# A nanobody interface with a DUF2384 domain-containing protein

A phenylalanine projecting from a helix, with a tyrosine and a lysine about a turn away, marked the site on this target, a DUF2384 domain-containing protein from Pseudomonadota. The starting nanobody covered these residues and reached across a neighbouring helix to the target's N-terminal loop. All structures and outcomes described here were computed, and no affinity was measured.

Target sequence: MAGQLQDVSIPHDVQERTALVTFIKIAEAWGLTTDQQIVLLGAPARSTFFKWKKEGGAIPSDTLERISHVFSIYKCLNILFPDPQRADQWIKRENKYWHGRSALDHMMKGRMADLIDVRRYLDAQRGG

Starting nanobody: QVQLVESGGGLVQAGGSLRLSCAASGITLLINAMGWYRQAPGKERELVAGILIYEPSTYYADSVKGRFTISRDNAKNTVYLQMNSLKPEDTAVYYCAAPEVLSTRFSYWGQGTQVTVSS

Predicted structure:
């Protein structure tokens, strides 16, 4: 769709806070612990993480990029698996591609590249 | 991945009311904001009202403040636009839209629903 009308009614800081809330909802659907959520976000201090949740704040660009990869992973899973329960459970399932570890185990290594690996794996499963 | 379907348009006399609905389906967890746009013949689309799905925040264009109310029912993945005290100037096709996550651009659009306000 041609985006002839650009919406400037959502301030940047609100958009960032809304992205974090959405990330947390995905993490809840995947059954992730707080510690696992923190690793996915690039290991901010726990106090910083809870401050973001409570009050908002400037979220680093690296953390927003990690969130965007998580959004893409969630999106791909829900395209691949019509059953939402199967889509949400996939992240913890053992996978031969990671030598018996889950995609979640792989992402717990904590690097941006680890998130990108899972995103690319899922993109390949979609065929495009 | 996300489909938006509007309903509730129609013909109404000036001073009347209509309620528009926008039902979202697909990967709706990623829908964290929704807006209503309208487009009258020969005019550009304009943002009329917006709402955040996970936070208590709304937006209204000056031309509709006090007359239109946007609301949401998250259990039904539906957003409503209550339009009161309608004027002939409100005549337009009304579109529901949602942005791509982490974007200021509205990427998902419904097909539109016609609202016609007669004098």
């Amino acid at each position: 769709m041609a985006g002839q009308l650009q919406d400037v009614s959502i301030p940047h800081d609100v958009q960032e806070r809304t992205a974090l809330v959405t990330f947390i909802k995905i993490a809840e659907a995947w059954g992730l612990t707080t510690d696992q959520q923190i690793v996915l976000l690039g290991a901010p201090a726990r106090s910083t993480f809870f401050k973001w949740k409570k009050e908002g704040g400037a979220i680093p660009s690296d953390t927003l990029e990690r969130i965007s990869h998580v959004f893409s992973i969630y999106k791909c899973l829900n395209i691949l698996f019509p059953d939402p329960q199967r889509a949400d459970q996939w992240i913890k399932r053992e996978n031969k591609y990671w030598h018996g570890r889950s995609a979640l185990d792989h992402m717990m290594k904590g690097r941006m590249a680890d998130l990108i690996d899972v995103r690319r794996y899922l993109d390949a499963q979609r065929g495009g | 991945q996300v489909q938006l379907v509007e309903s509730g348009g129609g013909l109404v006399q000036a001073g009347g009311s209509l309620r528009l609905s926008c039902a979202a389906s697909g990967i709706t967890l990623l829908i964290n904001a929704m807006g209503w746009y309208r487009q009258a013949p020969g005019k550009e689309r304009e943002l009329v009202a917006g709402i955040l799905i996970y936070e208590p925040s709304t937006y209204y264009a000056d031309s509709v403040k006090g007359r239109f109310t946007i609301s949401r029912d998250n259990a039904k993945n539906t957003v409503y636009l209550q339009m009161n005290s309608l004027k002939p100037e409100d005549t337009a096709v009304y579109y529901c839209a949602a942005p791509e996550v982490l974007s200021t651009r509205f990427s998902y659009w419904g097909q539109g629903t016609q609202v016609t306000v007669s004098s």

Residues are numbered sequentially along each chain, without an antibody numbering scheme. The target's phenylalanine, F71, was surrounded by binder L30 from CDR1 and V101 and L102 from CDR3. Binder E55 and E100 formed salt bridges with target R17 and K75, respectively. Each variant was compared with its parent, the best design up to that point.

## CDR2 and CDR1 along the target helices

L52R, in CDR2, was predicted to weaken binding. The leucine had rested against target V14. Arginine kept that contact and reached target I10, but the pose shifted and binder N32 lost its hydrogen bond to target T22. A charged side chain may have been poorly suited to these aliphatic neighbours.

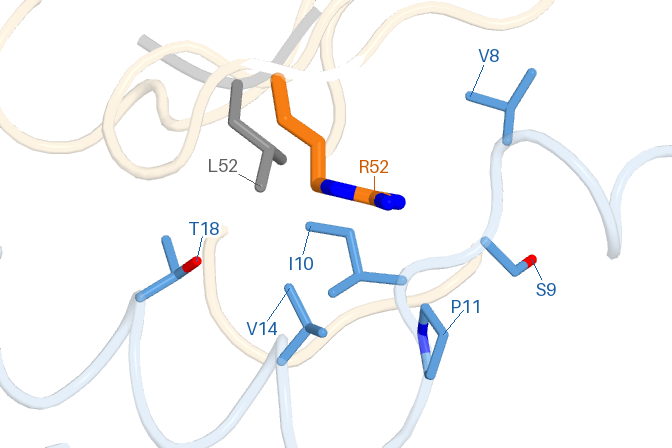
L52R near target I10, V14 and T18, with the old side chain in gray, the new one in orange and target residues in blue. Throughout, dashed lines are the polar contacts of just the one model drawn; the description keeps to bonds found in a majority of the models.

The CDR1 edit N32S was predicted to be tolerated, without improving on the parent. Serine stayed against target T18 but gave up the asparagine's hydrogen bond to T22, suggesting that this bond contributed little.

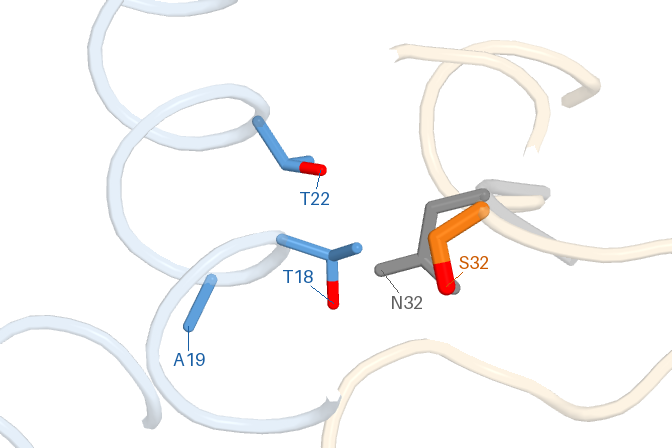
N32S beside target T18, A19 and T22.

Predicted binding was much weaker with L29F, also in CDR1. The leucine had lain among target K25, I26 and Y74, and phenylalanine traded K25 for T22, including a backbone hydrogen bond. The binder shifted, and its L30 lost contact with target F71 and Y74. The larger ring appeared to fit at its neighbour's expense.

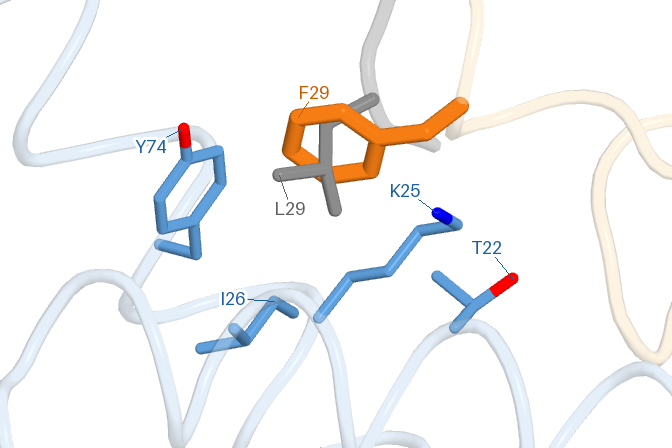
L29F among target T22, K25, I26 and Y74.

## From the aromatic patch to the region around target I10

In CDR3, V101R was predicted to be severely damaging. Arginine still met target F71, as valine had, and added a hydrogen bond to S72, but binder I27 left target K75 and the bond between binder N32 and target T22 disappeared. The new hydrogen bond probably could not repay the cost of placing a long, charged side chain in a hydrophobic patch.

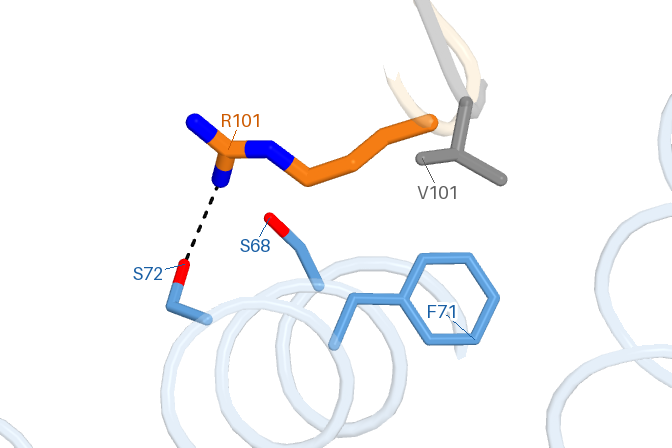
V101R with target S68, F71 and S72.

Y59F left predicted binding essentially unchanged. This CDR2 tyrosine had no stable contact with the target, and phenylalanine only grazed target I10, so removing the hydroxyl presumably mattered little. The starting design remained the parent.

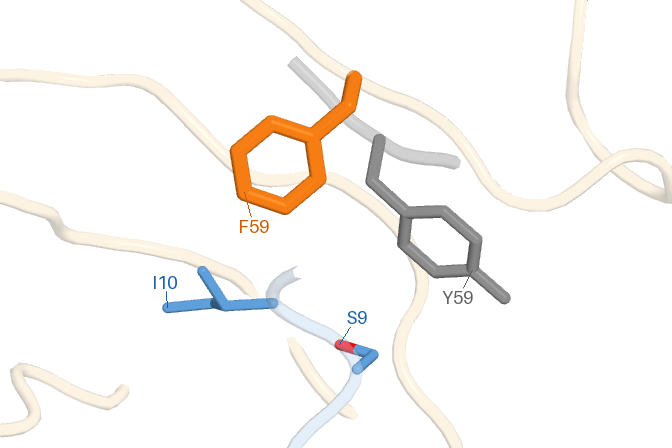
Y59F near target S9 and I10.

P99F, near the start of CDR3, was predicted to be advantageous and was carried forward. Proline had made no lasting contact, while phenylalanine just brushed target I10, and binder I27 withdrew from target Y74, K75 and N78. These contacts did not explain the gain, although replacing proline may have let the loop settle differently.

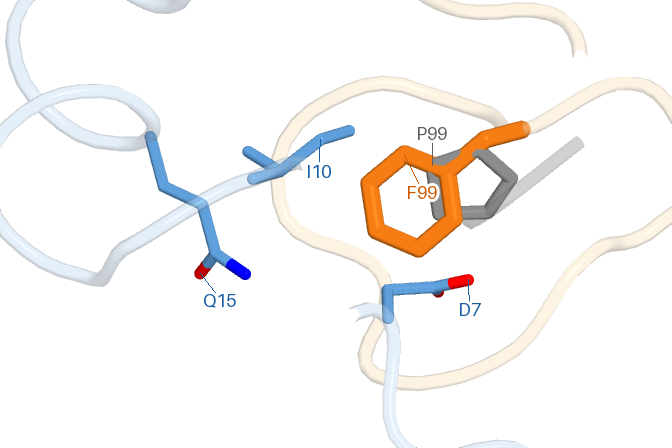
P99F with target D7, I10 and Q15.

On this background, N32M was predicted to strengthen binding, and the variant became the parent. The asparagine had by now been hydrogen-bonded to target T18. Methionine, in a shifted pose, lay against target I10, V14, Q15 and T18, while binder I27 regained target Y74 and N78. Together with the neutral serine result, this suggested that nonpolar reach was worth more here than a hydrogen bond.

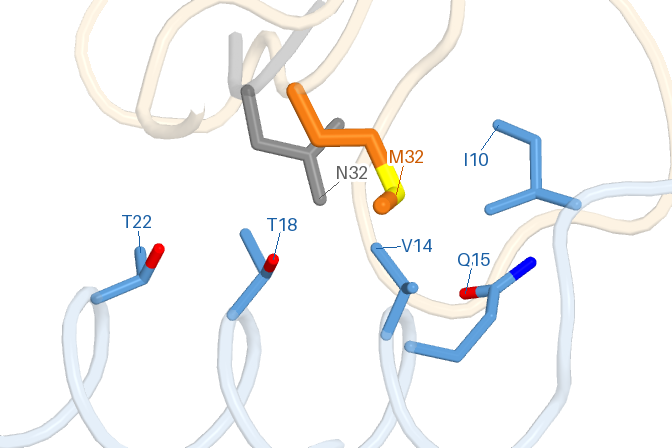
N32M among target I10, V14, Q15, T18 and T22.

With F99L, predicted binding was stronger, and leucine was retained alongside M32. Phenylalanine had come to rest on target I10 in the parent, and leucine did likewise. Binder T104 gained a backbone-to-backbone hydrogen bond with target V8 and binder L30 recovered target Y74, although M32 released target I10 and V14. The smaller hydrophobic residue may have let CDR3 align better with the target's N-terminal loop.

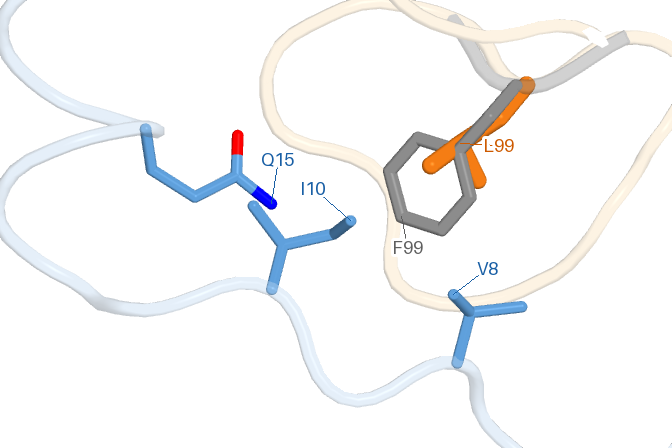
F99L beside target V8, I10 and Q15.

## Hydrophobic contacts of CDR1 and CDR3

L29F, repeated on the parent carrying M32 and L99, was predicted to weaken binding. The ring kept the leucine's contacts with target K25 and Y74 and added T22 and I26, but binder L30 again lost target Y74. Touching more of the target did not seem to compensate for the extra bulk.

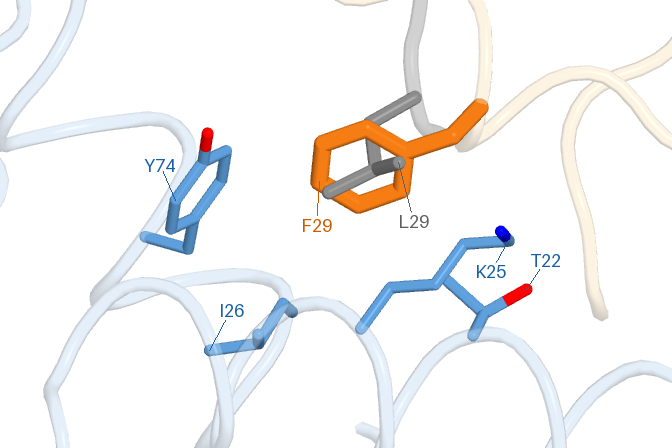
L29F in the later parent, with target T22, K25, I26 and Y74.

Removing a CDR3 side chain through L102G made no appreciable difference to predicted binding, and the parent was kept. The leucine had touched target A19, S68 and F71, whereas glycine held no persistent contact. The contacts did not explain why so large a loss was tolerated.

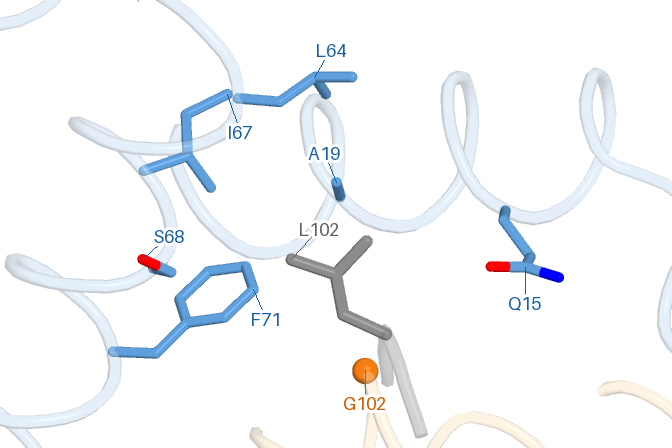
L102G facing target residues including A19, S68 and F71.

Further along CDR3, F106Y was predicted to be damaging. Both rings leaned on target V8, but with tyrosine, binder Q1 lost target I79 and binder I27 lost target Y74 and K75. The hydroxyl may have been unfavorable in nonpolar surroundings, though its link to those distant losses was unclear.

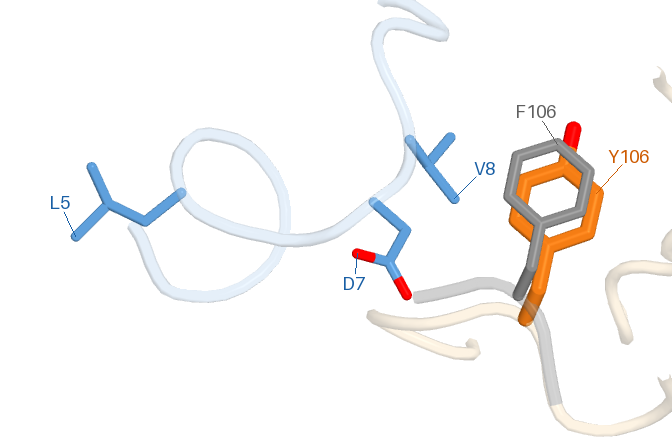
F106Y beside target L5, D7 and V8.

## Around target K25 and the CDR3 tip

The CDR2 edit Y54D was predicted to be tolerated but was not carried forward. Tyrosine had covered target T18, V21 and K25, while aspartate kept V21 and formed a salt bridge with K25. The charge pair plausibly offset the lost aromatic surface.

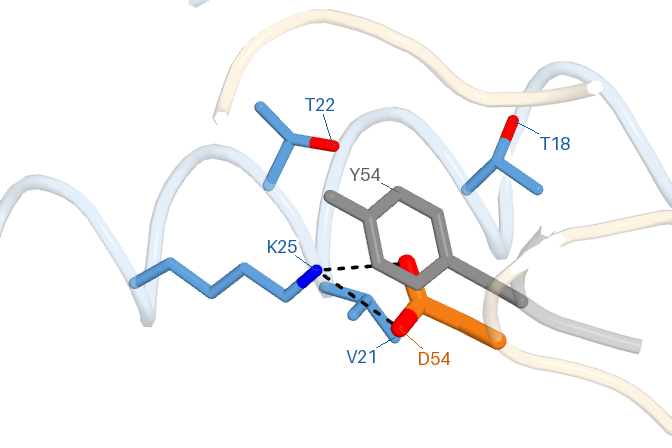
Y54D with target T18, V21, T22 and K25.

Predicted binding stayed about level with S103A. In the parent this CDR3 serine only skimmed target Q15, and alanine made no stable contact, so the hydroxyl appeared dispensable.

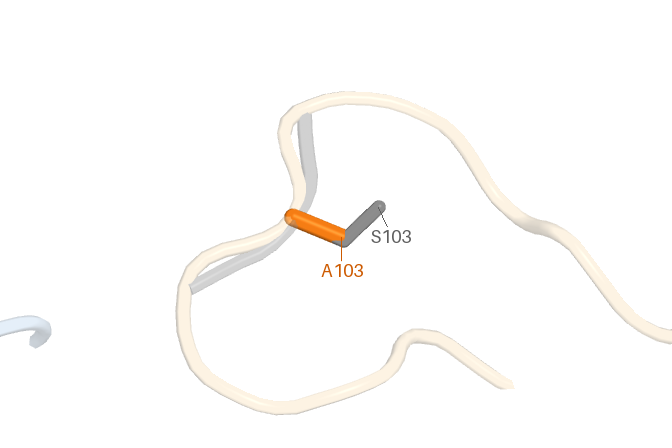
S103A, with no target residue close enough to be drawn.

L29W was predicted to weaken binding greatly. Tryptophan met target K25 and Y74 just as leucine had, yet binder L30 lost target Y74, as in both phenylalanine variants. That loss had also accompanied the favorable N32M edit, so it was unlikely to be the whole cause, but its recurrence suggested that aromatic rings crowded position 29.

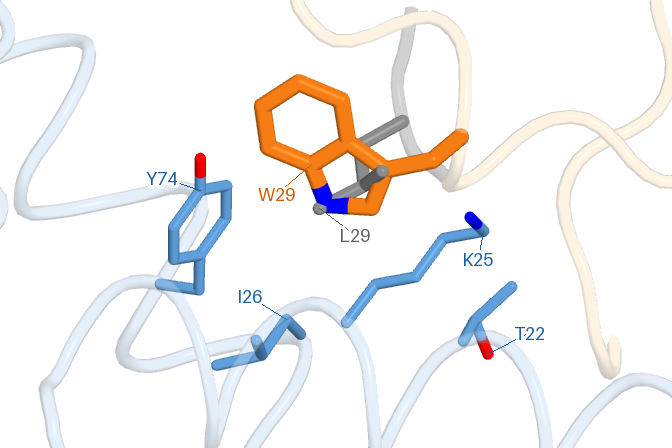
L29W among target T22, K25, I26 and Y74.

S103T had a neutral effect on predicted binding. Where serine had only brushed target Q15, threonine made a backbone hydrogen bond to it, and binder F106 gained a main-chain hydrogen bond with target Q6. The added bonds brought no evident advantage, and serine was kept.

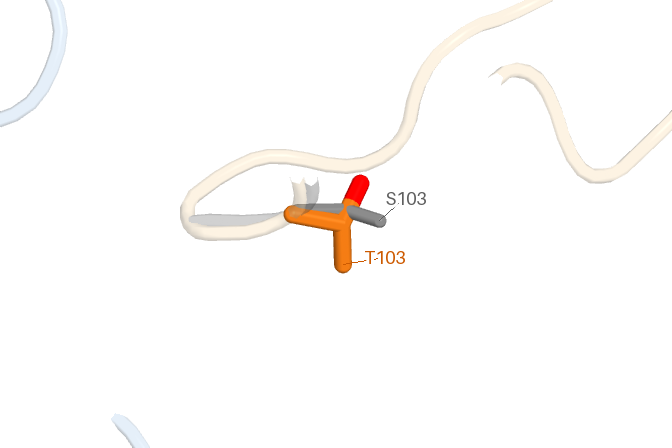
S103T, shown without target residues because none lay close enough.

At the same position, S103P was predicted to be strongly damaging. The faint contact with target Q15 gave way to an equally faint one with S68, while binder Q1 lost target I79 and binder I27 lost target Y74 and K75. Since alanine and threonine were tolerated, the likely cause was proline's constrained backbone or its missing amide hydrogen.

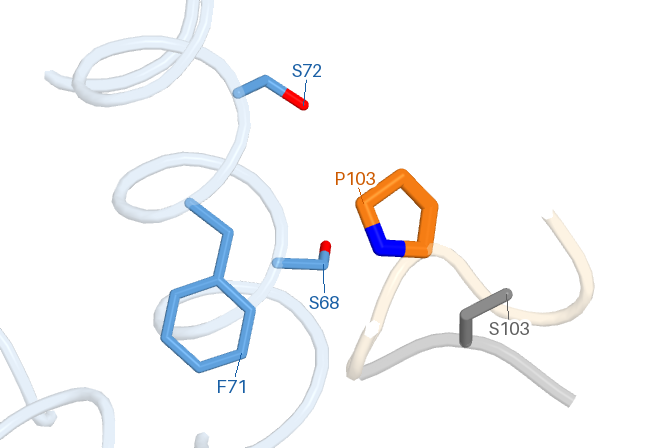
S103P near target S68, F71 and S72, with the old binder laid onto the new pose.

## The interface as a whole

The best design differed from the start by N32M and P99L, the latter reached by way of phenylalanine. Its predicted binding was much stronger than that of the starting nanobody, and its interface was modelled with confidence.

Final nanobody: QVQLVESGGGLVQAGGSLRLSCAASGITLLIMAMGWYRQAPGKERELVAGILIYEPSTYYADSVKGRFTISRDNAKNTVYLQMNSLKPEDTAVYYCAALEVLSTRFSYWGQGTQVTVSS

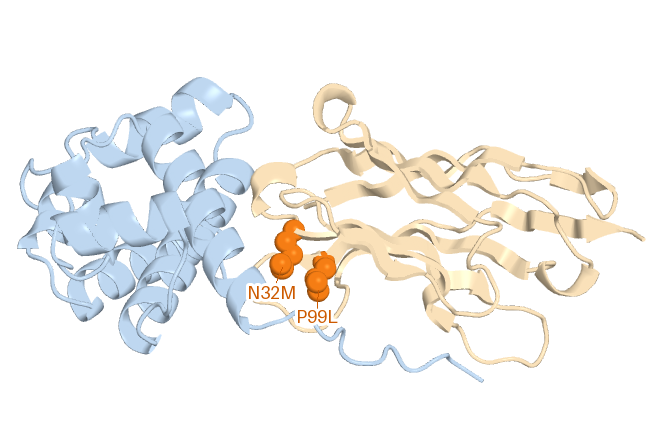
The final complex, with the target in pale blue, the binder in pale orange and the side chains that differ from the start as orange spheres.

The predictions favored a largely aliphatic binder surface across the target helices. Binder I27, L29, L30 and V101 covered the region around target F71 and Y74, with leucine preferred at 29 and valine over arginine at 101. Flexible nonpolar side chains did best at 32 and 99, with methionine against target T18 and leucine against target I10. Along the target's N-terminal loop, the binder's T104 backbone and F106 ring held V8. Salt bridges joined binder E55, E100 and R105 to target R17, K75 and D7, respectively, although no edit tested them.

Binder positions 54, 59, 102 and 103 each accepted at least one substitution without a predicted gain or loss. The predictions argued against aromatic rings at 29, arginine at 52 or 101, tyrosine at 106 and proline at 103. Overall, they favored moderately sized hydrophobic side chains over added bulk or extra side-chain hydrogen bonds.